Substitutions in a nanobody designed against an Rrf2 family transcriptional regulator

Target, an Rrf2 family transcriptional regulator from Haloarculaceae: MSSIELTPSQKTILQELINLYRESESAVKGEDIASKVDRNPGTIRNQMQSLKALQLVEGVPGPKGGYKPTATAYDTL

Starting nanobody, numbered sequentially along the chain: DVQLQESGGGLVQAGGSLRLSCAASGSISNFNVLGWWRQAPGKEREFVARISKGGGTLLADSVKGRFTISIDSAENTLALQMNRLKPEDTAVYYCFAVNDNVYWGQGTQVTVSS

The two are predicted to dock like this:
């Protein structure tokens, strides 16, 4: 099985999602990720669409929702 | 502006094969990853396969051993070879390409009859 090549920005954002998810064990808001990596929330939302397409992130709908990493994400980093 | 266009879908009997192609308006080398998702009627989208710029691949467990993903740099196309097709593979197949953004094709229908 070959690894996936992420951009530096994608790696940073994915790692922070994993860190925040590990701490709370609940879906992570994009704005919380944006704060941690000091990026515009719009940039985070755009990168989450890319990471979802790569099967590294899934969205959790609803007011308690957000993002969570997939099992594949842990194998990628 | 990036545009992706799928082709090669159609009707095939179970056990048969199809080859899907995805043509890009710009150079395929501009993307870090390309791949396929699919959506069957009444179901959520399902990851199928992806291939990275370096050649690494990931296939969903449900298609491993039956599907092969590849890039044809000379033709500037992404391909999905689908063998030993099952009725469960019936879906609209969407190609995608990712750099800092994600781009999607419009989809091509694959129907596998029993």
């Amino acid at each position: 099985m070959s690894s996936i090549e992420l951009t530096p920005s994608q790696k940073t954002i994915l790692q922070e999602l994993i860190n925040l998810y590990r701490e709370s064990e609940s879906a992570v808001k994009g704005e919380d990720i944006a704060s941690k990596v000091d990026r515009n929330p719009g940039t985070i939302r755009n990168q989450m669409q890319s990471l979802k397409a790569l099967q590294l992130v899934e969205g959790v709908p609803g007011p308690k929702g957000g993002y969570k990493p997939t099992a594949t994400a842990y194998d990628t980093l | 502006d990036v545009q992706l266009q799928e082709s090669g879908g159609g009707l095939v009997q179970a056990g048969g094969s199809l080859r899907l192609s995805c043509a890009a308006s710009g150079s395929i080398s501009n993307f870090n990853v390309l791949g396929w998702w699919r959506q069957a009627p009444g179901k959520e989208r399902e990851f199928v396969a992806r291939i990275s710029k370096g050649g690494g691949t990931l296939l969903a467990d449900s298609v491993k051993g039956r599907f092969t993903i590849s890039i044809d740099s000379a033709e500037n196309t992404l391909a999905l070879q689908m063998n030993r097709l099952k009725p469960e593979d019936t879906a609209v197949y969407y190609c995608f390409a990712v750099n800092d953004n994600v781009y999607w094709g419009q989809g091509t229908q694959v129907t596998v009859s029993s």

All structures and binding effects described here are predicted by computation and have not been measured in a laboratory.

Round 1. The V102I substitution in CDR3 is predicted to compromise affinity for the target. Valine rests against target Q49 and S50, both helical, whereas isoleucine keeps only S50. Although binder F96 gains a contact with target L54, the extra carbon seems to fit poorly against the helix. The starting design is retained.

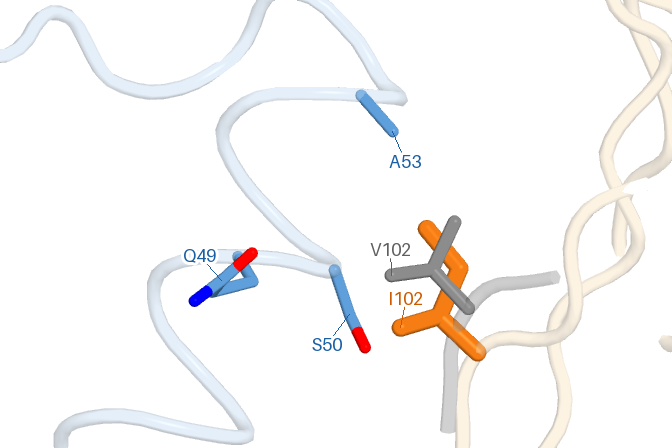
V102I beside target Q49, S50 and A53, with the old side chain in gray, the new one in orange and target residues in blue. Each close-up shows one of several predicted models, with close polar atoms joined by dashes; the text follows the consensus of the predictions, so the two can differ.

Round 2. Relative to the starting design, G54A in CDR2 improves predicted binding. The glycine only grazes target E5, and the alanine has no persistent partner, so the contacts do not explain the gain. Alanine allows fewer backbone conformations than glycine and may steady the loop. G54A is carried forward.

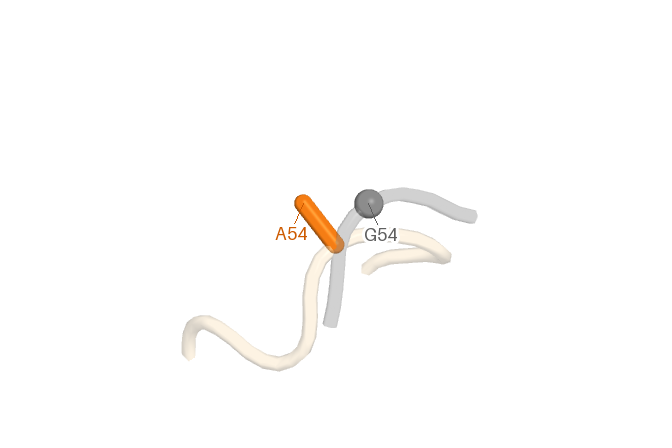
G54A, with no target residue near enough to be drawn.

Round 3. Predicted binding with K53Y, also in CDR2, worsens. The lysine has no lasting contact with the target, and the tyrosine merely brushes target E5. Binder S52 loses its hydrogen bond to the backbone of target S3, and the backbone of binder D100 switches its bond from target Q47 to S50. Removing a positive charge near E5 may also contribute. Lysine stays.

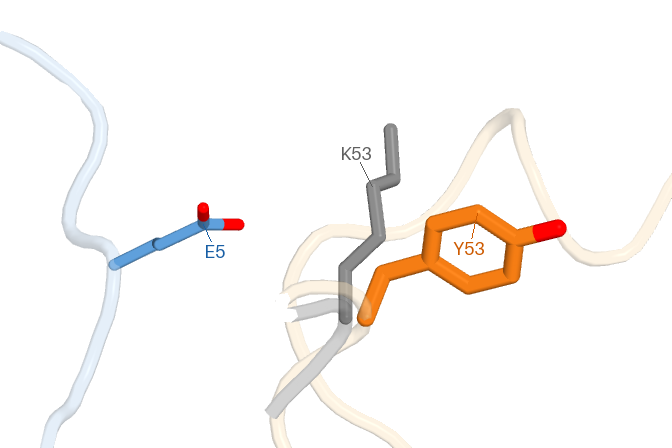
K53Y beside target E5.

Round 4. As a result of V98I and N99D, made together in CDR3, predicted affinity is lost. Isoleucine adds target S50 to the valine's contact with target L54, and position 99 keeps its backbone hydrogen bond to target Q10. New hydrogen bonds join binder R50 to target Q55 and the binder D100 backbone to target S50. However, binder N32, R50 and S52 lose contacts with target E5, L54 and S3, respectively. This round cannot assign the loss to either substitution, and neither is kept.

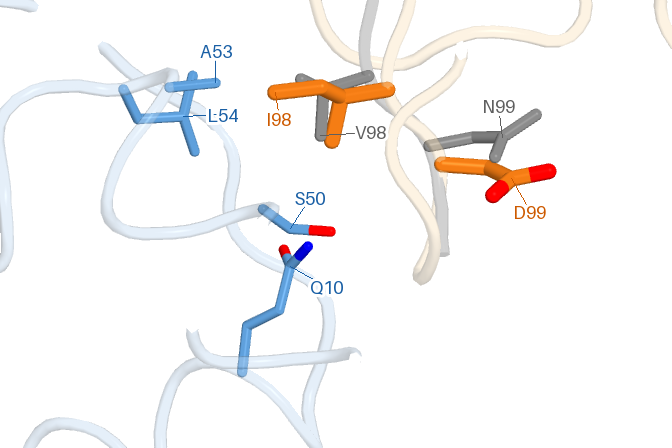
V98I and N99D with target Q10, S50, A53 and L54.

Round 5. Under D100E in CDR3, predicted affinity for the target goes up. Aspartate forms a hydrogen bond with target T7, in the N-terminal loop, while glutamate lies against that residue instead. Both hold target Q47 through their backbone. Since the charge is unchanged, the additional methylene probably lets the side chain settle more comfortably along T7. D100E joins G54A in the best design so far.

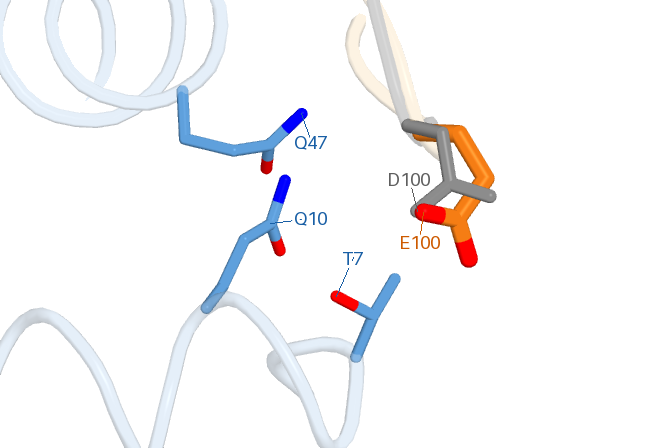
D100E with target T7, Q10 and Q47.

Round 6. The V102A substitution is predicted to weaken affinity for the target. Alanine preserves the backbone hydrogen bond to target S50 but gives up the valine's side-chain packing on target Q49 and S50. Together with round 1, this suggests a site sensitive to size, where alanine covers too little and isoleucine is slightly too bulky. Valine stays.

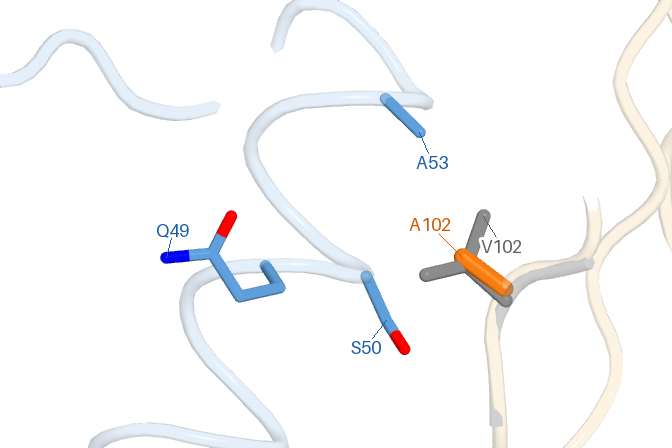
V102A beside target Q49, S50 and A53.

Round 7. The variant combining V33T in CDR1 with E100H in CDR3 improves predicted binding relative to the best design so far. Threonine, similar in shape to valine but bearing a hydroxyl, stays on target L54 and leaves target I4. Histidine keeps the backbone bond to target Q47 without the glutamate's packing on T7. These contacts neither explain the gain nor show which substitution supplies it. Both are carried forward.

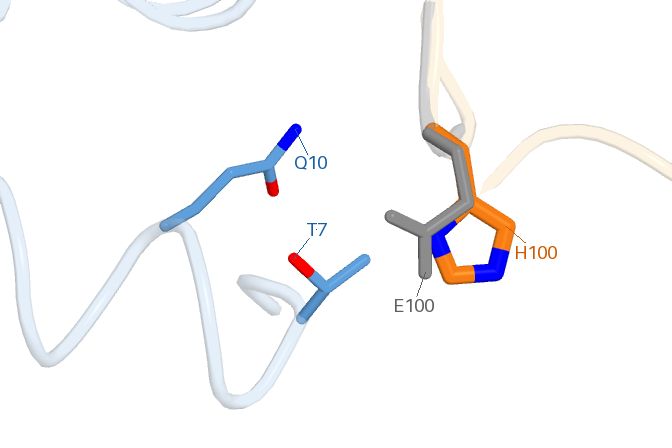
E100H with target T7 and Q10.

Round 8. Predicted binding with R50I in CDR2 worsens sharply. Arginine lies against target I4 and L54 and donates a hydrogen bond to the L54 backbone. With isoleucine, the nanobody cannot be placed reliably on the target. A short, branched hydrocarbon might seem suited to those nonpolar neighbours, but it lacks the reach and the hydrogen-bonding tip that the site appears to need. Arginine is retained.

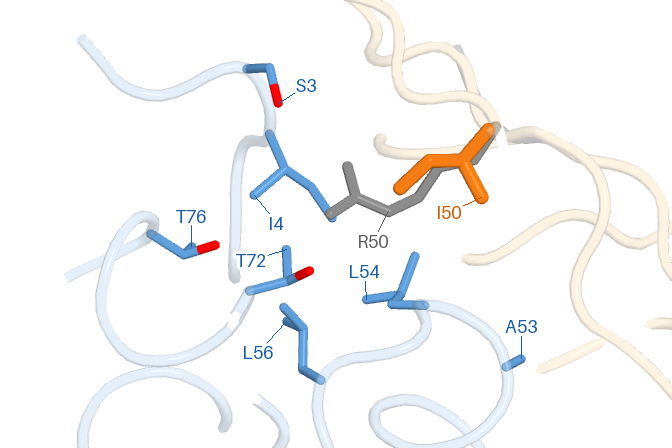
R50I, overlaid on the earlier design's pose, with target S3, I4, A53, L54, L56, T72 and T76.

Round 9. As a result of H100E, predicted affinity is neither gained nor lost. The returning glutamate recovers its contact with target T7, and the backbone bond to target Q47 persists. This variant differs from the round 5 design only by V33T, which points to threonine as the main source of the gain in round 7. Histidine remains in the best design so far.

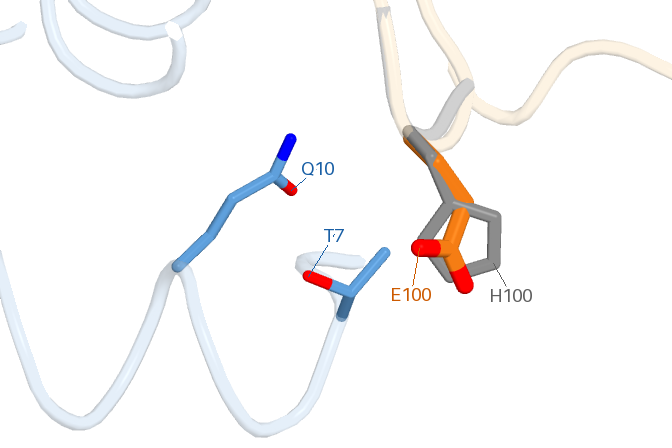
H100E with target T7 and Q10.

Round 10. Under N99D alone, predicted affinity holds steady. Binder position 99 bonds to target Q10 through its backbone, which presumably leaves the side chain free to take on a charge. Binder H100 adds a backbone bond to target S50, and binder V102 reaches target A53, without net benefit. V98I now looks the likelier cause of the loss in round 4, although the surrounding sequence has since changed. Asparagine stays.

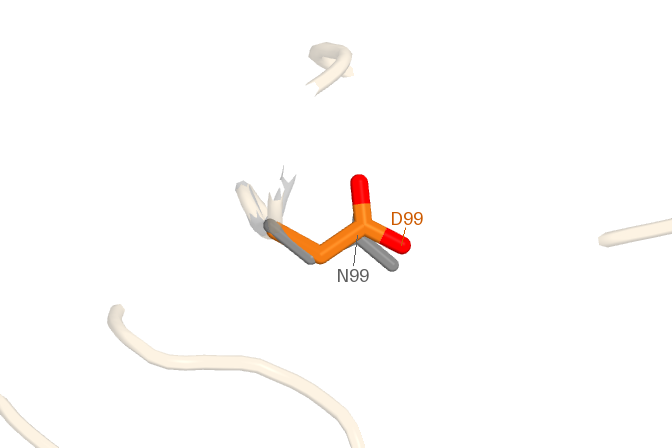
N99D, with no target residue close enough to appear.

Round 11. The F96E substitution, at the base of CDR3, is predicted to compromise affinity severely. Phenylalanine covers target A53, a small helical residue that binder W37 and W104 also contact. The glutamate variant yields no dependable model of the complex. It probably both removes part of this aromatic cluster and buries a charge against a methyl group that cannot compensate it. Phenylalanine is retained.

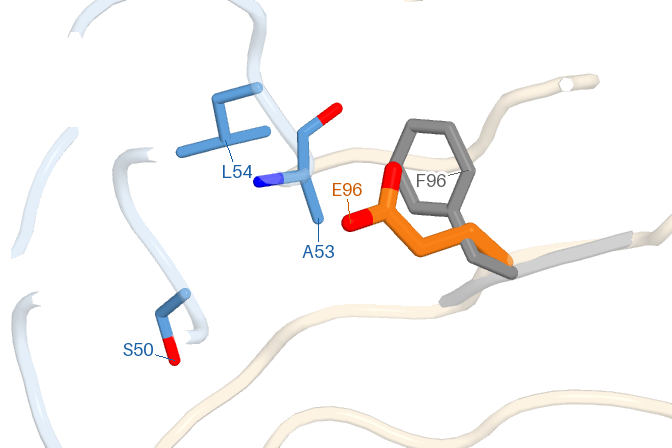
F96E, superimposed on the earlier design's pose, with target S50, A53 and L54.

Round 12. Compared with the best design so far, H100L reduces predicted binding. The backbone bond to target Q47 survives, so the contacts offer no direct explanation. Near the polar target residues T7 and Q10, a purely hydrophobic side chain may be less suitable than histidine or glutamate. Polarity cannot be the whole reason, since the shorter aspartate also does worse than glutamate. Histidine stays.

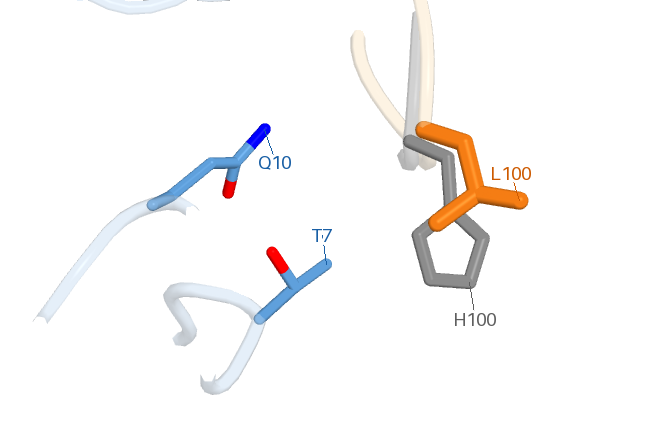
H100L with target T7 and Q10.

Round 13. Predicted binding with N99V holds. Valine makes the same backbone bond to target Q10 as asparagine. The adjacent binder H100 gains a backbone bond to Q10, along with a further hydrogen bond and packing with target Q47, but these bring no overall advantage. The tolerance of amide, acidic and hydrophobic side chains supports a mainly backbone role for position 99. The substitution is not adopted.

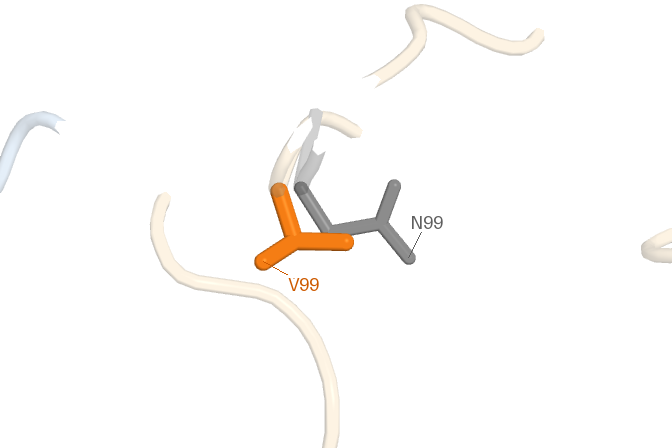
N99V, with no target residue within drawing distance.

Round 14. With T33S, predicted affinity toward the target is essentially unchanged. Threonine sits against target L54, whereas serine, lacking the methyl group, makes only glancing contact with target I4 and L54. Because serine matches threonine and valine appears inferior, a small side chain with a hydroxyl seems to matter more here than close nonpolar packing. Threonine is kept.

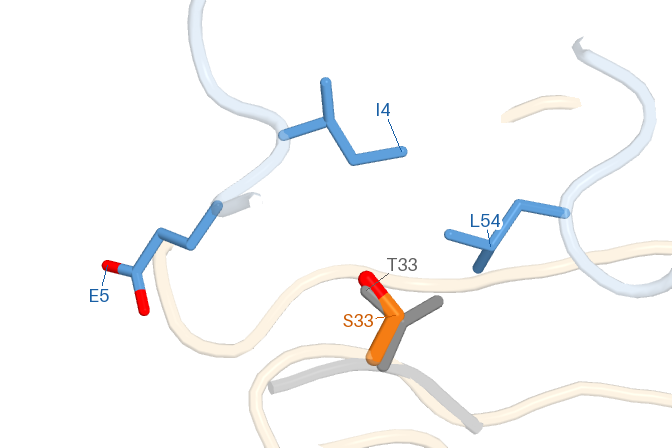
T33S among target I4, E5 and L54.

Round 15. Under T33V and V102G together, predicted affinity goes down steeply. No credible bound arrangement emerges, so the new contacts are unknown. The first substitution removes the hydroxyl beside target L54. The second removes the side chain resting on target Q49 and S50 and may loosen CDR3. Earlier designs tolerate valine at 33, which casts more suspicion on the glycine, but V102G is not tested alone. Neither is carried forward.

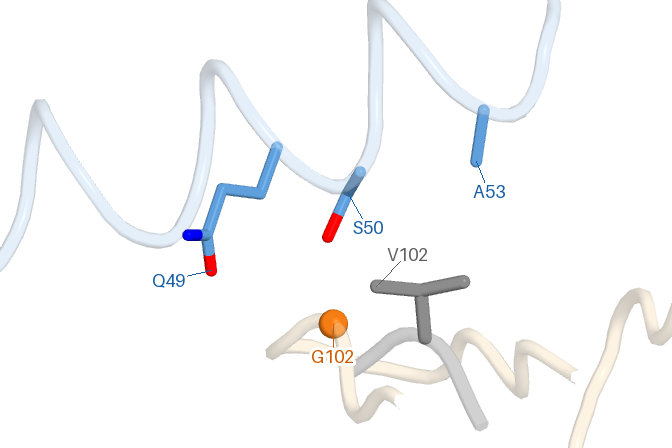
V102G beside target Q49, S50 and A53.

Round 16. The T33M substitution is predicted to impair affinity greatly. Threonine contacts target L54, but with methionine the position of the nanobody becomes uncertain. Valine, threonine and serine are all short and all permit a complex, so the long methionine probably overfills the space between target L54 and the N-terminal loop. Threonine stays.

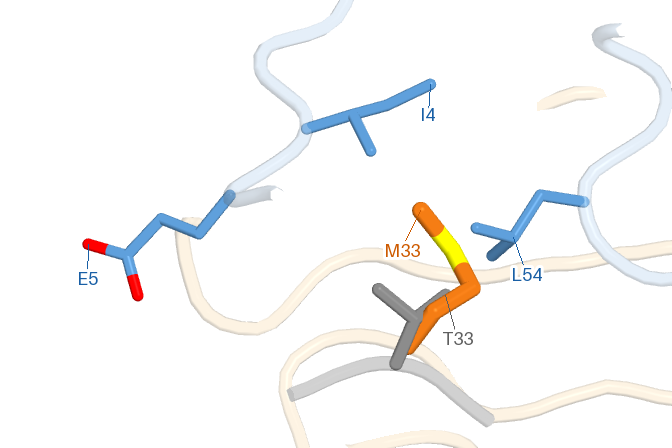
T33M among target I4, E5 and L54.

Round 17. The variant carrying R50M and G56V, both in CDR2, reduces predicted binding by a wide margin. It has no well-defined binding mode. Methionine offers a flexible nonpolar chain for target I4 and L54 but cannot reproduce the arginine's hydrogen bond to the L54 backbone. Valine adds bulk where glycine just skims target S3. Loss of the arginine could suffice, given round 8, but the two effects are not separated. Both substitutions are discarded.

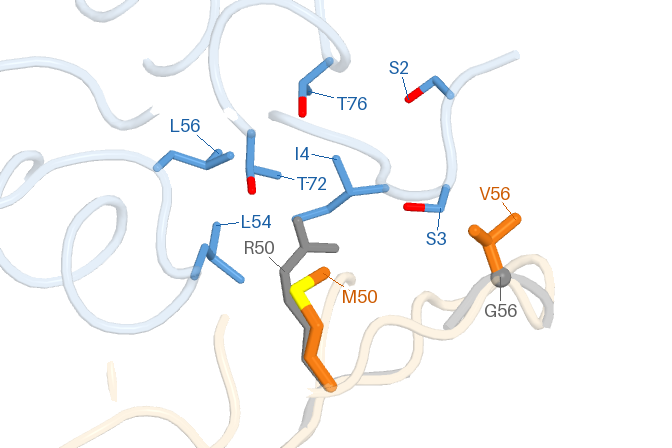
R50M and G56V, overlaid on the earlier design's pose, with target S2, S3, I4, L54, L56, T72 and T76.

Round 18. Predicted binding with L58N in CDR2 improves greatly. Leucine only grazes target T72, and asparagine is just as lightly engaged with target S3 and Q55. The larger changes occur elsewhere: binder T33 gains a hydrogen bond to the target E5 backbone, framework W37 meets target Q55, and binder R50 bonds to target S3. In exchange, R50 releases target L54, and binder S52 loses its bond to the S3 backbone. The polar amide may allow the target's N-terminal loop to settle in a more favorable position. L58N is carried forward.

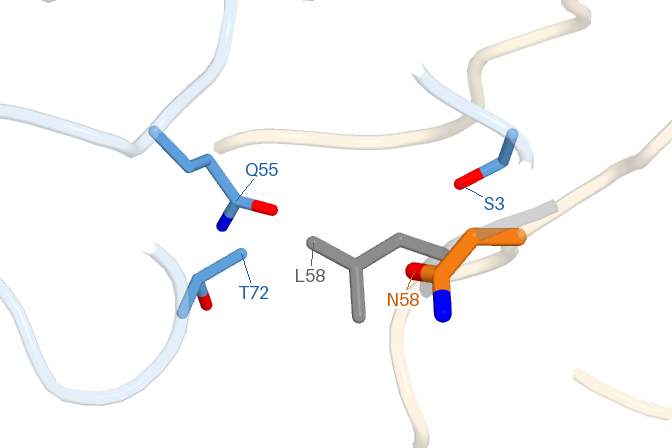
L58N with target S3, Q55 and T72.

Round 19. As a result of R50K, much predicted affinity is lost. In the best design so far, arginine forms hydrogen bonds with target S3 and Q55 while lying against S3 and I4. Lysine preserves the positive charge, yet gives no trustworthy bound structure. Charge alone therefore seems insufficient, and the site probably needs the longer reach and multiple donors of the guanidinium group. Arginine is retained.

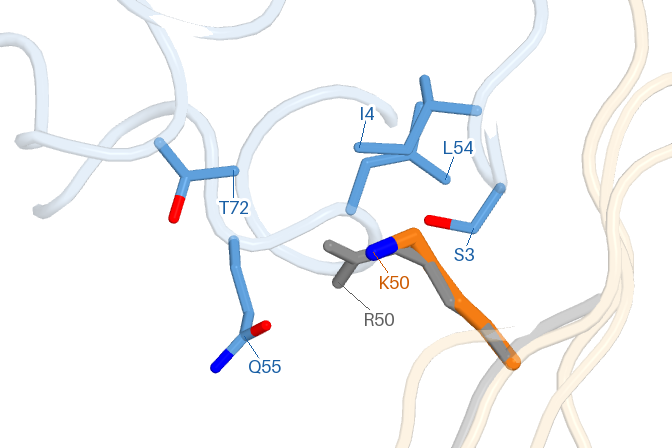
R50K, superimposed on the earlier design's pose, with target S3, I4, L54, Q55 and T72.

The best design overall comes from round 18 and differs from the start by V33T, G54A, L58N and D100H. It is predicted to bind far better than the starting nanobody, and its interface is modelled with confidence.

Final nanobody: DVQLQESGGGLVQAGGSLRLSCAASGSISNFNTLGWWRQAPGKEREFVARISKAGGTNLADSVKGRFTISIDSAENTLALQMNRLKPEDTAVYYCFAVNHNVYWGQGTQVTVSS

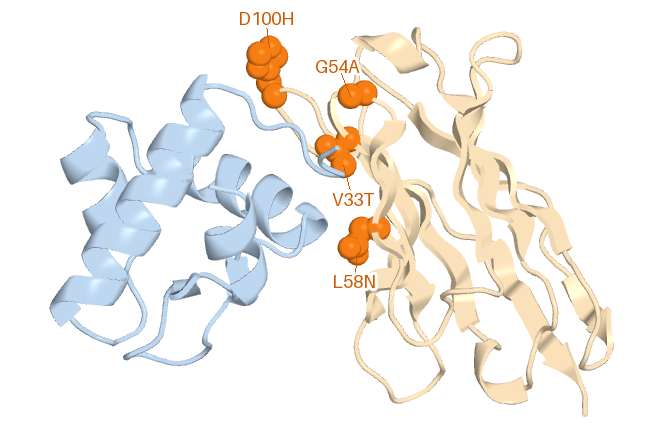
The final complex, with the target in pale blue, the binder in pale orange and the side chains that differ from the start as orange spheres.

The predictions favor a binder that covers target A53 and L54 with nonpolar side chains. Binder W37, F96 and W104 gather on A53, with W37 also bonding to its backbone, while binder V98 meets L54 and binder F47 and W37 meet Q55. Further along the target helix, binder V102 suits Q49 and S50 better than isoleucine or alanine, and binder N101 bonds to N46. Binder positions 99 and 100 hold target Q10 and Q47 through their backbone. Position 99 accepts varied side chains, whereas 100 does best with histidine or glutamate.

At the target's N-terminal loop, the predictions favor mostly polar partners. Arginine at binder position 50 bridges target S3 and Q55, and a small hydroxyl-bearing residue suits position 33, where threonine bonds to the target E5 backbone. Binder N32 and S52 add contacts along this loop. Asparagine at binder position 58 and alanine at 54, which touches target M1 in the final model, appear to help largely indirectly. In the binder, the predictions argue most strongly against replacing R50, even with lysine, putting an acid at 96 or placing a long side chain at 33. They also disfavor resizing V102, tyrosine at 53 and leucine at 100.